# Side-chain edits in an antibody Fv directed at bacterial ribonuclease P protein

The target was the protein component of bacterial ribonuclease P: MLAAINRLTSREDFARVTRSPIRSTTHTLVGYLTNEPTLTTPKIGFVVSRAIGGSVTRHRVTRQLRHASKNALHILPQSSMVVVRATKREQDPHNEIPELFTSLNKKASR

The starting antibody Fv, with residues numbered sequentially along each chain, was: VH: QVQLVQSGAEVKKPGASVKVSCKGSGYTFKHYFMHWVRQAPGQRLEWIGEIVSSDGSTKYNQKFKGRVTLTVDISASTAYMELSSLRSEDTAVYYCARQVYRHRELDEIWGQGTLVTVSS VL: DVVMTQSPLSLPVTPGEPASISCRSSQSLVGEEILSWINWYLQKPGQSPQLLIYGASNRFSGVPDRFSGSGSGTDFTLKISRVEAEDVGVYYCMQLNFESGTFGQGTKVEIK

Structure prediction before any mutation:
Amino acid sequence: MLAAINRLTSREDFARVTRSPIRSTTHTLVGYLTNEPTLTTPKIGFVVSRAIGGSVTRHRVTRQLRHASKNALHILPQSSMVVVRATKREQDPHNEIPELFTSLNKKASR
Amino acid sequence: QVQLVQSGAEVKKPGASVKVSCKGSGYTFKHYFMHWVRQAPGQRLEWIGEIVSSDGSTKYNQKFKGRVTLTVDISASTAYMELSSLRSEDTAVYYCARQVYRHRELDEIWGQGTLVTVSS
Amino acid sequence: DVVMTQSPLSLPVTPGEPASISCRSSQSLVGEEILSWINWYLQKPGQSPQLLIYGASNRFSGVPDRFSGSGSGTDFTLKISRVEAEDVGVYYCMQLNFESGTFGQGTKVEIK
């Protein structure tokens, strides 16, 4: 489970990160990254589209994404806030999250 | 001083296309959004779409889907909006607006507007 | 598509008095897993629009503190604590979600 220190919880921060021009797309996910100099470890938030399903389904997808993100935290810059948006069913988080985070990290370091 | 300068007014016939340019000066940022917004005479502002400078990804208002193309030339600091199959209803002032997020602040600037007139 | 409905559409004001403009969305802009941006703009006569408030409640750089924004869900409000003559023009709310952006109809603010 993704630790509380690594969870993005502020509505304002969600809005700010999702308007970042540092973004990347995998098959079913869109990622957004912004630098936050005050952080010493990444914070990650999740947005699961209503197109994916009802409340139960969206909570399950969120839990799967959190788990995969915990295992891939090391890929992200320490001073980063990230939002992962799921837009399609049939995610493969084990493979897509590391791909997404790698792409975001590359774009952020440019 | 940072500003966006748009190309001059245009007069077009129905069925033609128009390409409006939006050139930035006073900055060199690679990471921004360019929005396009229009305003027909006496009407509300209407969002056309946006393009992300870093990867060229776009979103379009469905009203214009298939007729609008947004592009960016990073080396020229210029964004373009092309609208095809023009109709009289497309007569409007077309604006570009650039958004940049810096730390916890939003920086946003607007172009002066470009009048496009579509008449037979 | 999200429709943004402003009220009132015309707002005559006396300088020094407060003003309030509301904006209602056709869909909730705050879901547990869905976020939208809400911005407020002023278009002065003959000018390009200018940003006042972004993200529902954040004042844009250089905007006087007499302007404030609030709201969530479907209801958003722009307040001017003390209207000045330079505040005349048309005010627009705008939402930007992951798919598209939408402006309200505008509220024309003018001095009585």
């Amino acid at each position: 489970m993704l630790a509380a220190i690594n969870r993005l919880t502020s509505r304002e921060d969600f809005a700010r990160v999702t308007r970042s021009p540092i973004r990347s797309t995998t098959h079913t996910l869109v990622g957004y990254l912004t630098n936050e100099p005050t952080l010493t470890t990444p914070k990650i938030g999740f947005v699961v589209s209503r197109a994916i399903g009802g409340s139960v389904t969206r909570h399950r997808v969120t839990r799967q994404l959190r788990h995969a993100s915990k295992n891939a935290l090391h890929i992200l810059p320490q001073s980063s806030m990230v939002v992962v948006r799921a837009t399609k069913r049939e995610q493969d988080p084990h493979n897509e999250i590391p791909e997404l985070f790698t792409s975001l990290n590359k774009k952020a370091s440019r | 001083q940072v500003q966006l300068v748009q190309s001059g007014a245009e007069v077009k016939k129905p069925g033609a296309s128009v390409k409006v340019s939006c050139k930035g000066s006073g900055y060199t940022f690679k990471h921004y959004f360019m929005h396009w917004v229009r305003q027909a005479p006496g009407q509300r502002l209407e969002w056309i779409g946006e393009i992300v400078s870093s990867d060229g990804s776009t979103k379009y208002n469905q009203k214009f889907k298939g007729r609008v193309t947004l592009t960016v030339d990073i080396s020229a600091s210029t964004a373009y909006m092309e609208l095809s199959s023009l109709r009289s209803e497309d007569t409007a002032v077309y604006y570009c607006a650039r958004q940049v997020y810096r730390h916890r602040e939003l920086d946003e600037i607007w172009g002066q507007g470009t009048l496009v007139t579509v008449s037979s | 598509d999200v429709v943004m409905t402003q009220s009132p559409l015309s707002l005559p004001v006396t300088p020094g008095e407060p003003a309030s403009i509301s904006c209602r969305s056709s869909q909730s802009l705050v879901g547990e897993e869905i976020l939208s941006w809400i911005n407020w703009y002023l278009q002065k006569p003959g000018q390009s629009p200018q940003l006042l408030i972004y993200g529902a409640s954040n004042r844009f750089s250089g905007v006087p503190d007499r302007f404030s924004g609030s709201g969530s869900g479907t209801d958003f409000t722009l307040k001017i604590s003390r209207v000045e003559a330079e505040d005349v023009g048309v005010y627009y709310c705008m939402q930007l979600n992951f798919e598209s952006g939408t402006f309200g109809q505008g509220t024309k603010v003018e001095i009585k």

All structures and binding effects described here came from computational prediction, and none was measured.

(1) Heavy p.Ser54Thr, in CDR-H2, left computed binding essentially unchanged. The serine had only grazed target Pro21, whereas the threonine formed a hydrogen bond to its backbone. Nearby, heavy His31 came to rest against target Ile22 and heavy Glu50 gained a salt bridge to target Arg23, but heavy Gln99 lost its hydrogen bond to target Arg19. These gains and the loss may have offset one another. The starting sequence remained the working design.

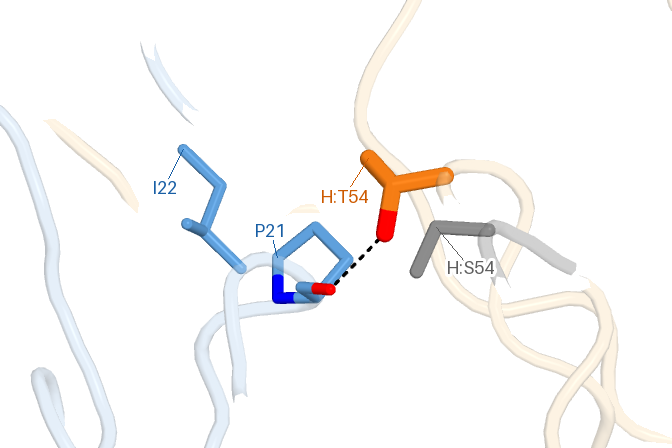
Heavy p.Ser54Thr beside target Pro21 and Ile22, with the old side chain in gray, the new one in orange and target residues in blue. The close-ups each come from a single predicted structure, whose polar contacts are dashed; the discussion ignores those that don't recur across predictions.

(2) With heavy p.Glu50Gln, also in CDR-H2, the design underperformed severely in silico. The glutamate had formed a salt bridge with target Arg19. Glutamine has nearly the same shape but no charge, which suggested that the interface depended on a negative partner for this arginine. The edited complex could not be modelled reliably, so its contacts could not be compared, and the glutamate was kept.

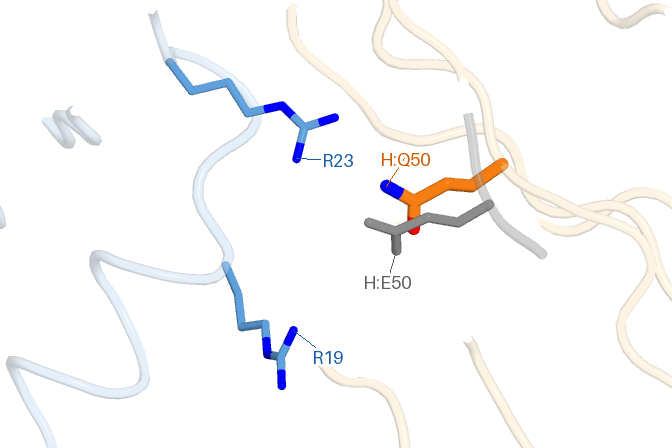
Heavy p.Glu50Gln with target Arg19 and Arg23.

(3) The CDR-H1 edit heavy p.Phe33Ile was superior by the score. The phenylalanine had lain across target Arg19, Ser20, Pro21 and Arg23. Isoleucine kept these contacts except that with Ser20, and heavy Glu50 added a salt bridge to target Arg23. A smaller, branched hydrophobic side chain may have covered this stretch adequately while leaving the neighbouring charges room to pair. Heavy Ile33 entered the working design.

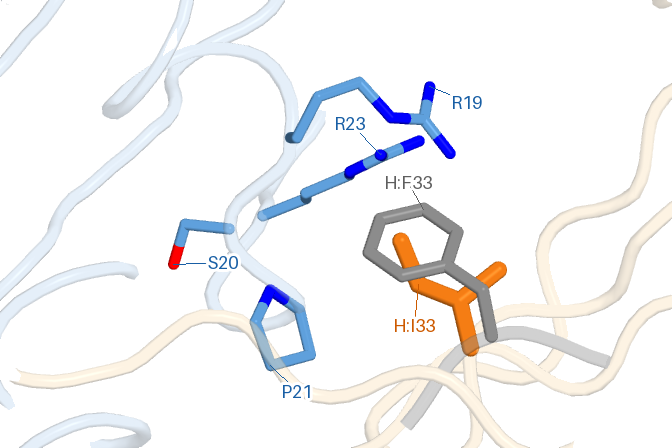
Heavy p.Phe33Ile with target Arg19, Ser20, Pro21 and Arg23.

(4) Heavy p.Ser54Thr + light p.Leu29Val outperformed the working design in silico. In this background heavy Ser54 already formed a hydrogen bond to the backbone of target Pro21, and threonine preserved it. Light position 29, in CDR-L1, made no consistent contact with the target as either leucine or valine. Elsewhere, heavy His31 gained contact with target Ile22, while light Glu33 lost its packing and salt bridge with target Arg50. These contacts did not readily explain the improvement. The threonine had been neutral in an earlier background and the valine was not tried alone, so neither could be credited separately. Both were carried forward.

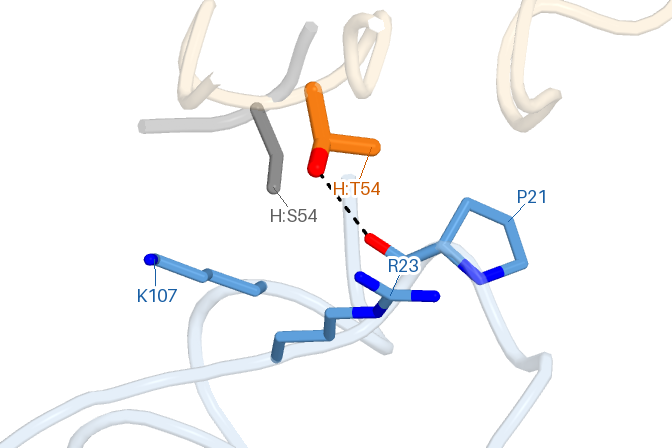
Heavy p.Ser54Thr with target Pro21, Arg23 and Lys107.

(5) Light p.Leu96Asn, in CDR-L3, was expected to reduce affinity. Leucine had packed against target Arg19, but asparagine scarcely reached it, and heavy Ile33 lost contact with the same arginine. Arginine carries its charge at the end of a hydrocarbon stem, and a nonpolar neighbour probably supported that stem better than a small polar amide could. The leucine stayed.

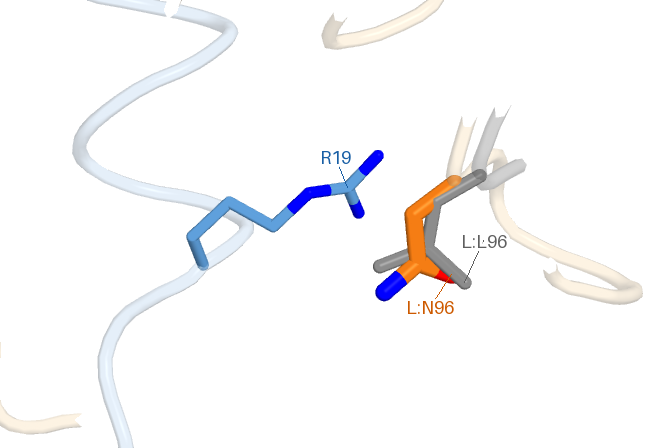
Light p.Leu96Asn with target Arg19.

(6) Light p.Phe98Asp, further along CDR-L3, sent computed binding sharply down. The phenyl ring had rested on target Thr18, Tyr32 and Arg85. Aspartate retained only Arg85, with which it formed a salt bridge, while light Glu33 made new contacts with target Ser49 and Arg50. The new ion pair apparently could not repay the loss of broad nonpolar contact, perhaps in part because removing water from a carboxylate is costly. The edit was discarded.

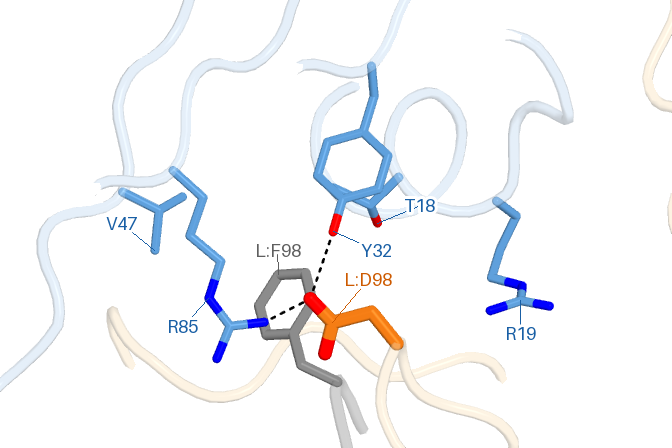
Light p.Phe98Asp with target Thr18, Arg19, Tyr32, Val47 and Arg85.

(7) A larger aromatic residue at the same position, light p.Phe98Trp, proved inferior by the score. Tryptophan preserved the contacts with target Thr18, Tyr32 and Arg85 and also reached Val47, so the contacts alone did not account for the decline. The bulkier indole may have fitted the site less comfortably despite touching more of it. The working design kept its phenylalanine.

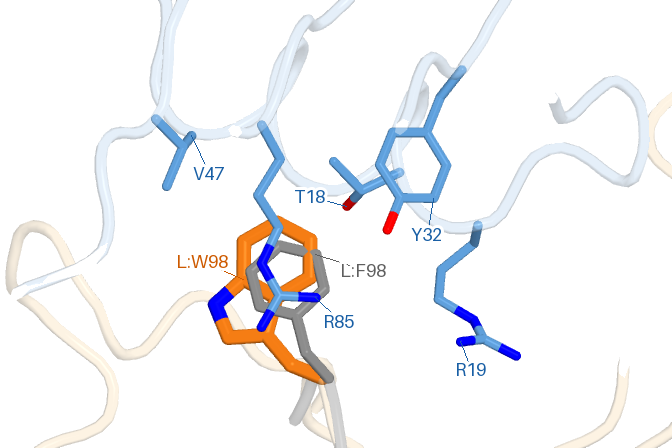
Light p.Phe98Trp among target Thr18, Arg19, Tyr32, Val47 and Arg85.

(8) Light p.Phe98Leu underperformed in silico. Leucine still met target Thr18 and Arg85 but no longer reached Tyr32. In addition, heavy His31 lost contact with target Ile22, and light Glu33 gained contact with target Arg50. Hydrophobic character alone therefore seemed insufficient here: a flat ring can lie against tyrosine and arginine side chains in a way that a shorter, branched chain cannot. This edit was not retained.

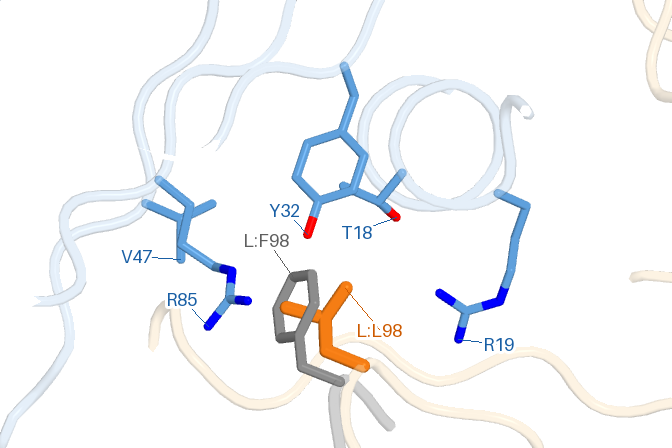
Light p.Phe98Leu beside target Thr18, Arg19, Tyr32, Val47 and Arg85.

(9) After heavy p.Arg104Asn, in CDR-H3, computed binding went down. The arginine had formed salt bridges with target Asp13 and Glu36 while lying against the like-charged target Arg16. Asparagine removed that potential repulsion and formed a hydrogen bond to Arg16, and light Glu33 gained contacts with target Ser49 and the backbone of Arg50. Both salt bridges disappeared, however, and they were probably worth more than what replaced them. The arginine was kept.

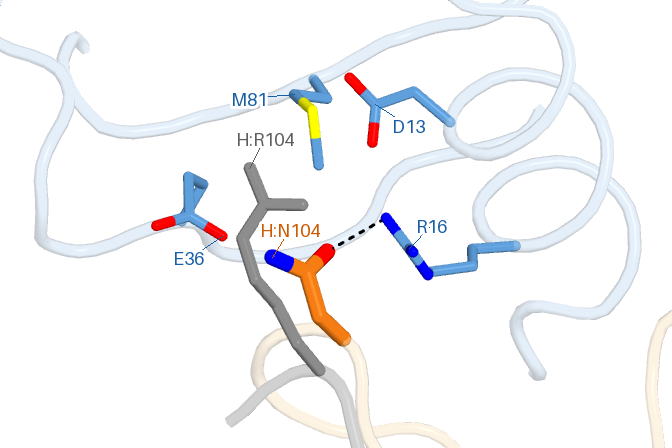
Heavy p.Arg104Asn with target Asp13, Arg16, Glu36 and Met81.

(10) The pair heavy p.Tyr101Phe + light p.Phe98Leu was expected to reduce affinity. In CDR-H3, heavy Phe101 kept the tyrosine's contact with target Arg16 and extended to Arg19. Light Leu98 touched target Tyr32 and Arg85 but lost Thr18, which light Leu35 now contacted. The leucine edit had been unfavourable alone in step 8 and could have accounted for this result, since in both models it covered only part of the surface spanned by the ring. The separate effect of removing the tyrosine hydroxyl remained unknown, and neither edit was adopted.

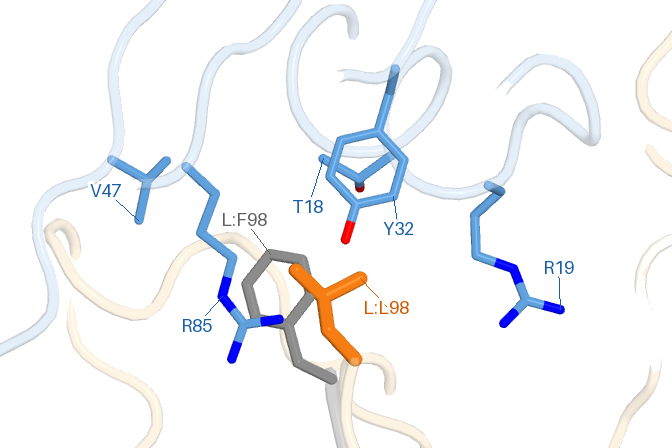
Light p.Phe98Leu, one edit of the pair, with target Thr18, Arg19, Tyr32, Val47 and Arg85.

(11) Heavy p.Arg104Pro was inferior to the working design by the score. Proline made no lasting contact with the target, giving up the salt bridges to Asp13 and Glu36 as well as the packing against Arg16. Heavy His103 formed a hydrogen bond to target Glu36 and light Glu33 touched target Arg50, without making up the difference. Proline may also have constrained the loop, but the loss of charge pairing, shared with asparagine in step 9, was the simpler explanation. The working design was unchanged.

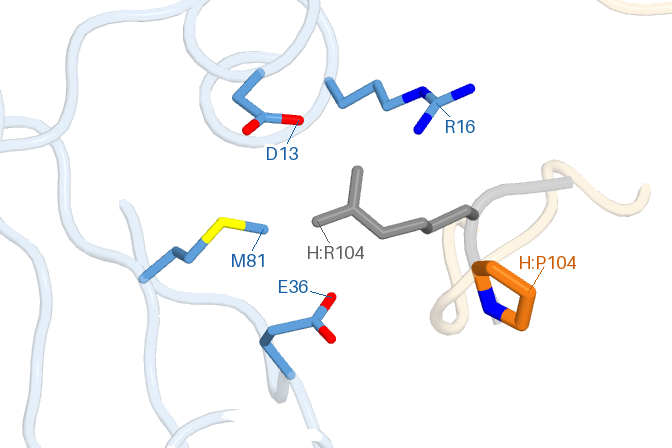
Heavy p.Arg104Pro beside target Asp13, Arg16, Glu36 and Met81.

(12) The CDR-H2 edit heavy p.Val52Arg underperformed in silico. Valine had sat against target Pro21 and Arg23. Arginine kept these contacts, reached target Tyr32 and formed hydrogen bonds to the target backbone at Thr18 and Ser20. Heavy Thr54 also gained packing with target Pro21, and heavy Asp55 and Ser57 engaged target Arg23. The new positive charge, however, lay close to target Arg19 and Arg23, and the salt bridge from heavy Glu50 to Arg23 was lost. Unfavourable electrostatics plausibly outweighed the added contacts, and the edit was dropped.

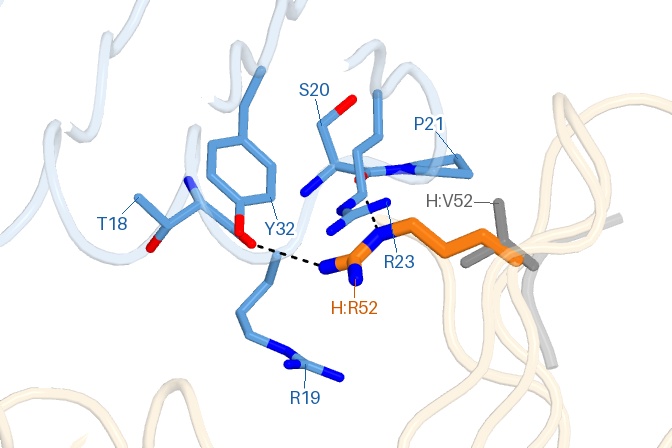
Heavy p.Val52Arg with target Thr18, Arg19, Ser20, Pro21, Arg23 and Tyr32.

(13) Light p.Gly31Asn, in CDR-L1, was about level with the working design by the score. Glycine had made only glancing contact with target Arg50, and asparagine found no stable partner on the target. Heavy His31 lost its contact with target Ile22. The result was consistent with a peripheral position at which an added amide had little to engage, and the glycine remained.

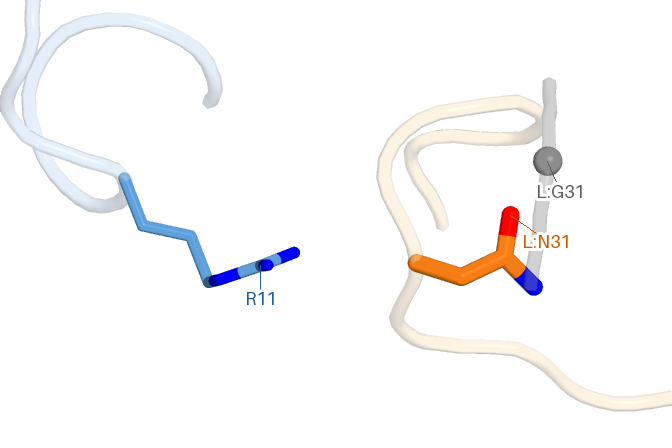
Light p.Gly31Asn with target Arg11, the previous binder being superposed on the new pose.

(14) Light p.Phe98Glu was expected to reduce affinity greatly. Like aspartate in step 6, glutamate formed a salt bridge with target Arg85 but gave up Thr18 and Tyr32. Heavy Ile33 also lost contact with target Arg19, while light Glu33 gained a hydrogen bond to the backbone of target Arg50. Lengthening the acid did not rescue it, which suggested that this site was better treated as a packing surface than as a charge to be neutralised. Phenylalanine was again retained.

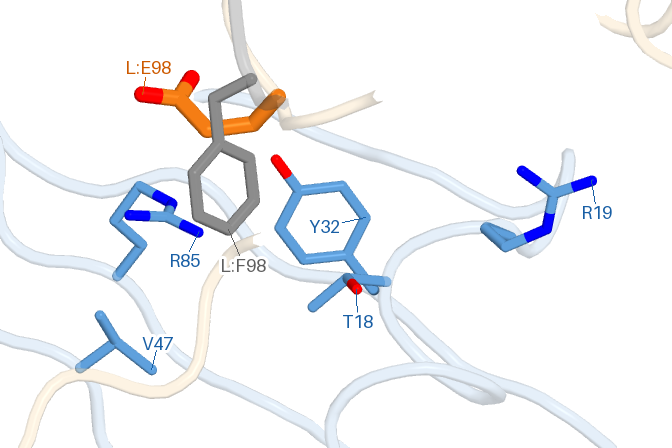
Light p.Phe98Glu with target Thr18, Arg19, Tyr32, Val47 and Arg85.

(15) With heavy p.His31Lys, in CDR-H1, computed binding went up. Lysine maintained the histidine's packing against target Pro21 and Ile22 and added hydrogen bonds to the backbone of Ala108 and Arg110, at the target's C terminus. The hydrogen bond from heavy Gln99 to target Arg19 also appeared. The long, flexible side chain seemed to serve two roles, its hydrocarbon portion covering the loop while its amino group reached more distant backbone oxygens. Heavy Lys31 joined the working design.

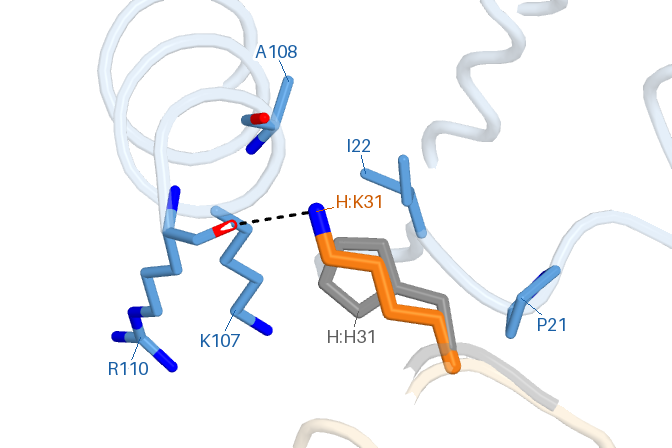
Heavy p.His31Lys with target Pro21, Ile22, Lys107, Ala108 and Arg110.

(16) Heavy p.Val52Ser was expected to enhance affinity. Serine gave up the valine's contact with target Arg23 but stayed against Pro21 and formed a hydrogen bond to its backbone. Heavy Ser57 now made hydrogen bonds with target Arg23, and heavy Thr54 reached target Lys107. Heavy Lys59 no longer lay near the like-charged target Arg85, although the bond from heavy Gln99 to target Arg19 was lost. A small, neutral hydroxyl side chain may have let CDR-H2 settle against the target without the charge conflict that arginine had brought in step 12. The edit was retained.

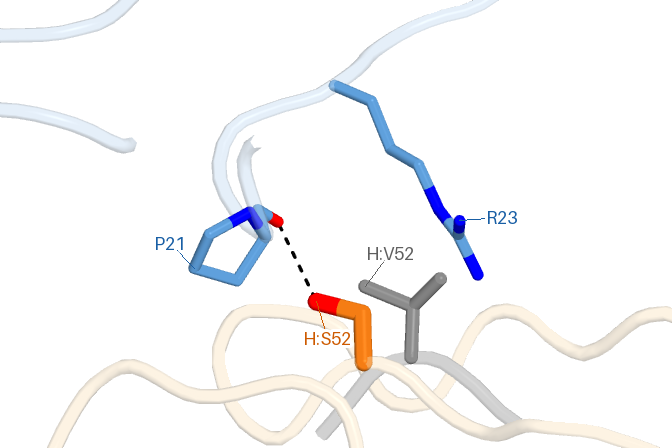
Heavy p.Val52Ser with target Pro21 and Arg23.

The best design overall carried heavy p.His31Lys + heavy p.Phe33Ile + heavy p.Val52Ser + heavy p.Ser54Thr + light p.Leu29Val. It far outperformed the starting Fv in silico, and its interface was predicted with confidence.

Its sequence was: VH: QVQLVQSGAEVKKPGASVKVSCKGSGYTFKKYIMHWVRQAPGQRLEWIGEISSTDGSTKYNQKFKGRVTLTVDISASTAYMELSSLRSEDTAVYYCARQVYRHRELDEIWGQGTLVTVSS VL: DVVMTQSPLSLPVTPGEPASISCRSSQSVVGEEILSWINWYLQKPGQSPQLLIYGASNRFSGVPDRFSGSGSGTDFTLKISRVEAEDVGVYYCMQLNFESGTFGQGTKVEIK

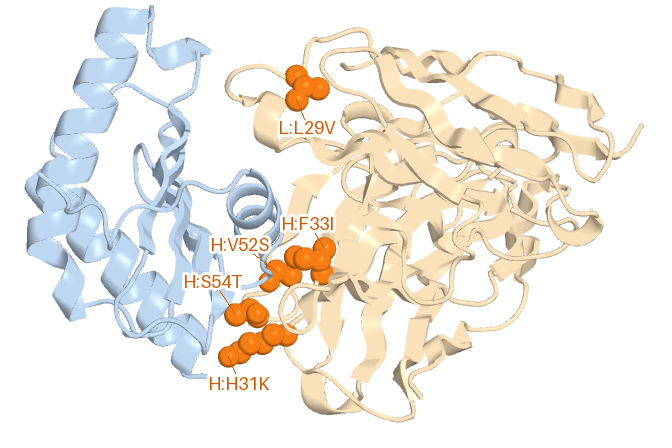
The whole final complex, with the target in pale blue, the binder in pale orange and the side chains that differ from the start as orange spheres.

Taken together, the predictions favoured a binder organised around the basic target segment from Arg19 to Arg23. An acid at heavy position 50 paired with both arginines, and a nonpolar leucine at light position 96 supported Arg19. Around target Pro21, the preferred residues were a compact hydrophobic isoleucine at heavy 33, a small hydrogen-bonding serine at heavy 52 and a lysine at heavy 31 long enough to reach the target's C terminus. Heavy Thr54 also bonded to this loop, although a benefit was seen only together with light Val29. Beyond this segment, the models favoured phenylalanine at light 98, against target Thr18, Tyr32, Val47 and Arg85, and arginine at heavy 104, pairing with target Asp13 and Glu36.

The predictions argued most strongly against neutralising heavy Glu50 or placing an acid at light 98. They also disfavoured tryptophan or leucine at light 98, a polar amide at light 96, loss of the arginine at heavy 104, and an added arginine at heavy 52, close to the target's own positive charges.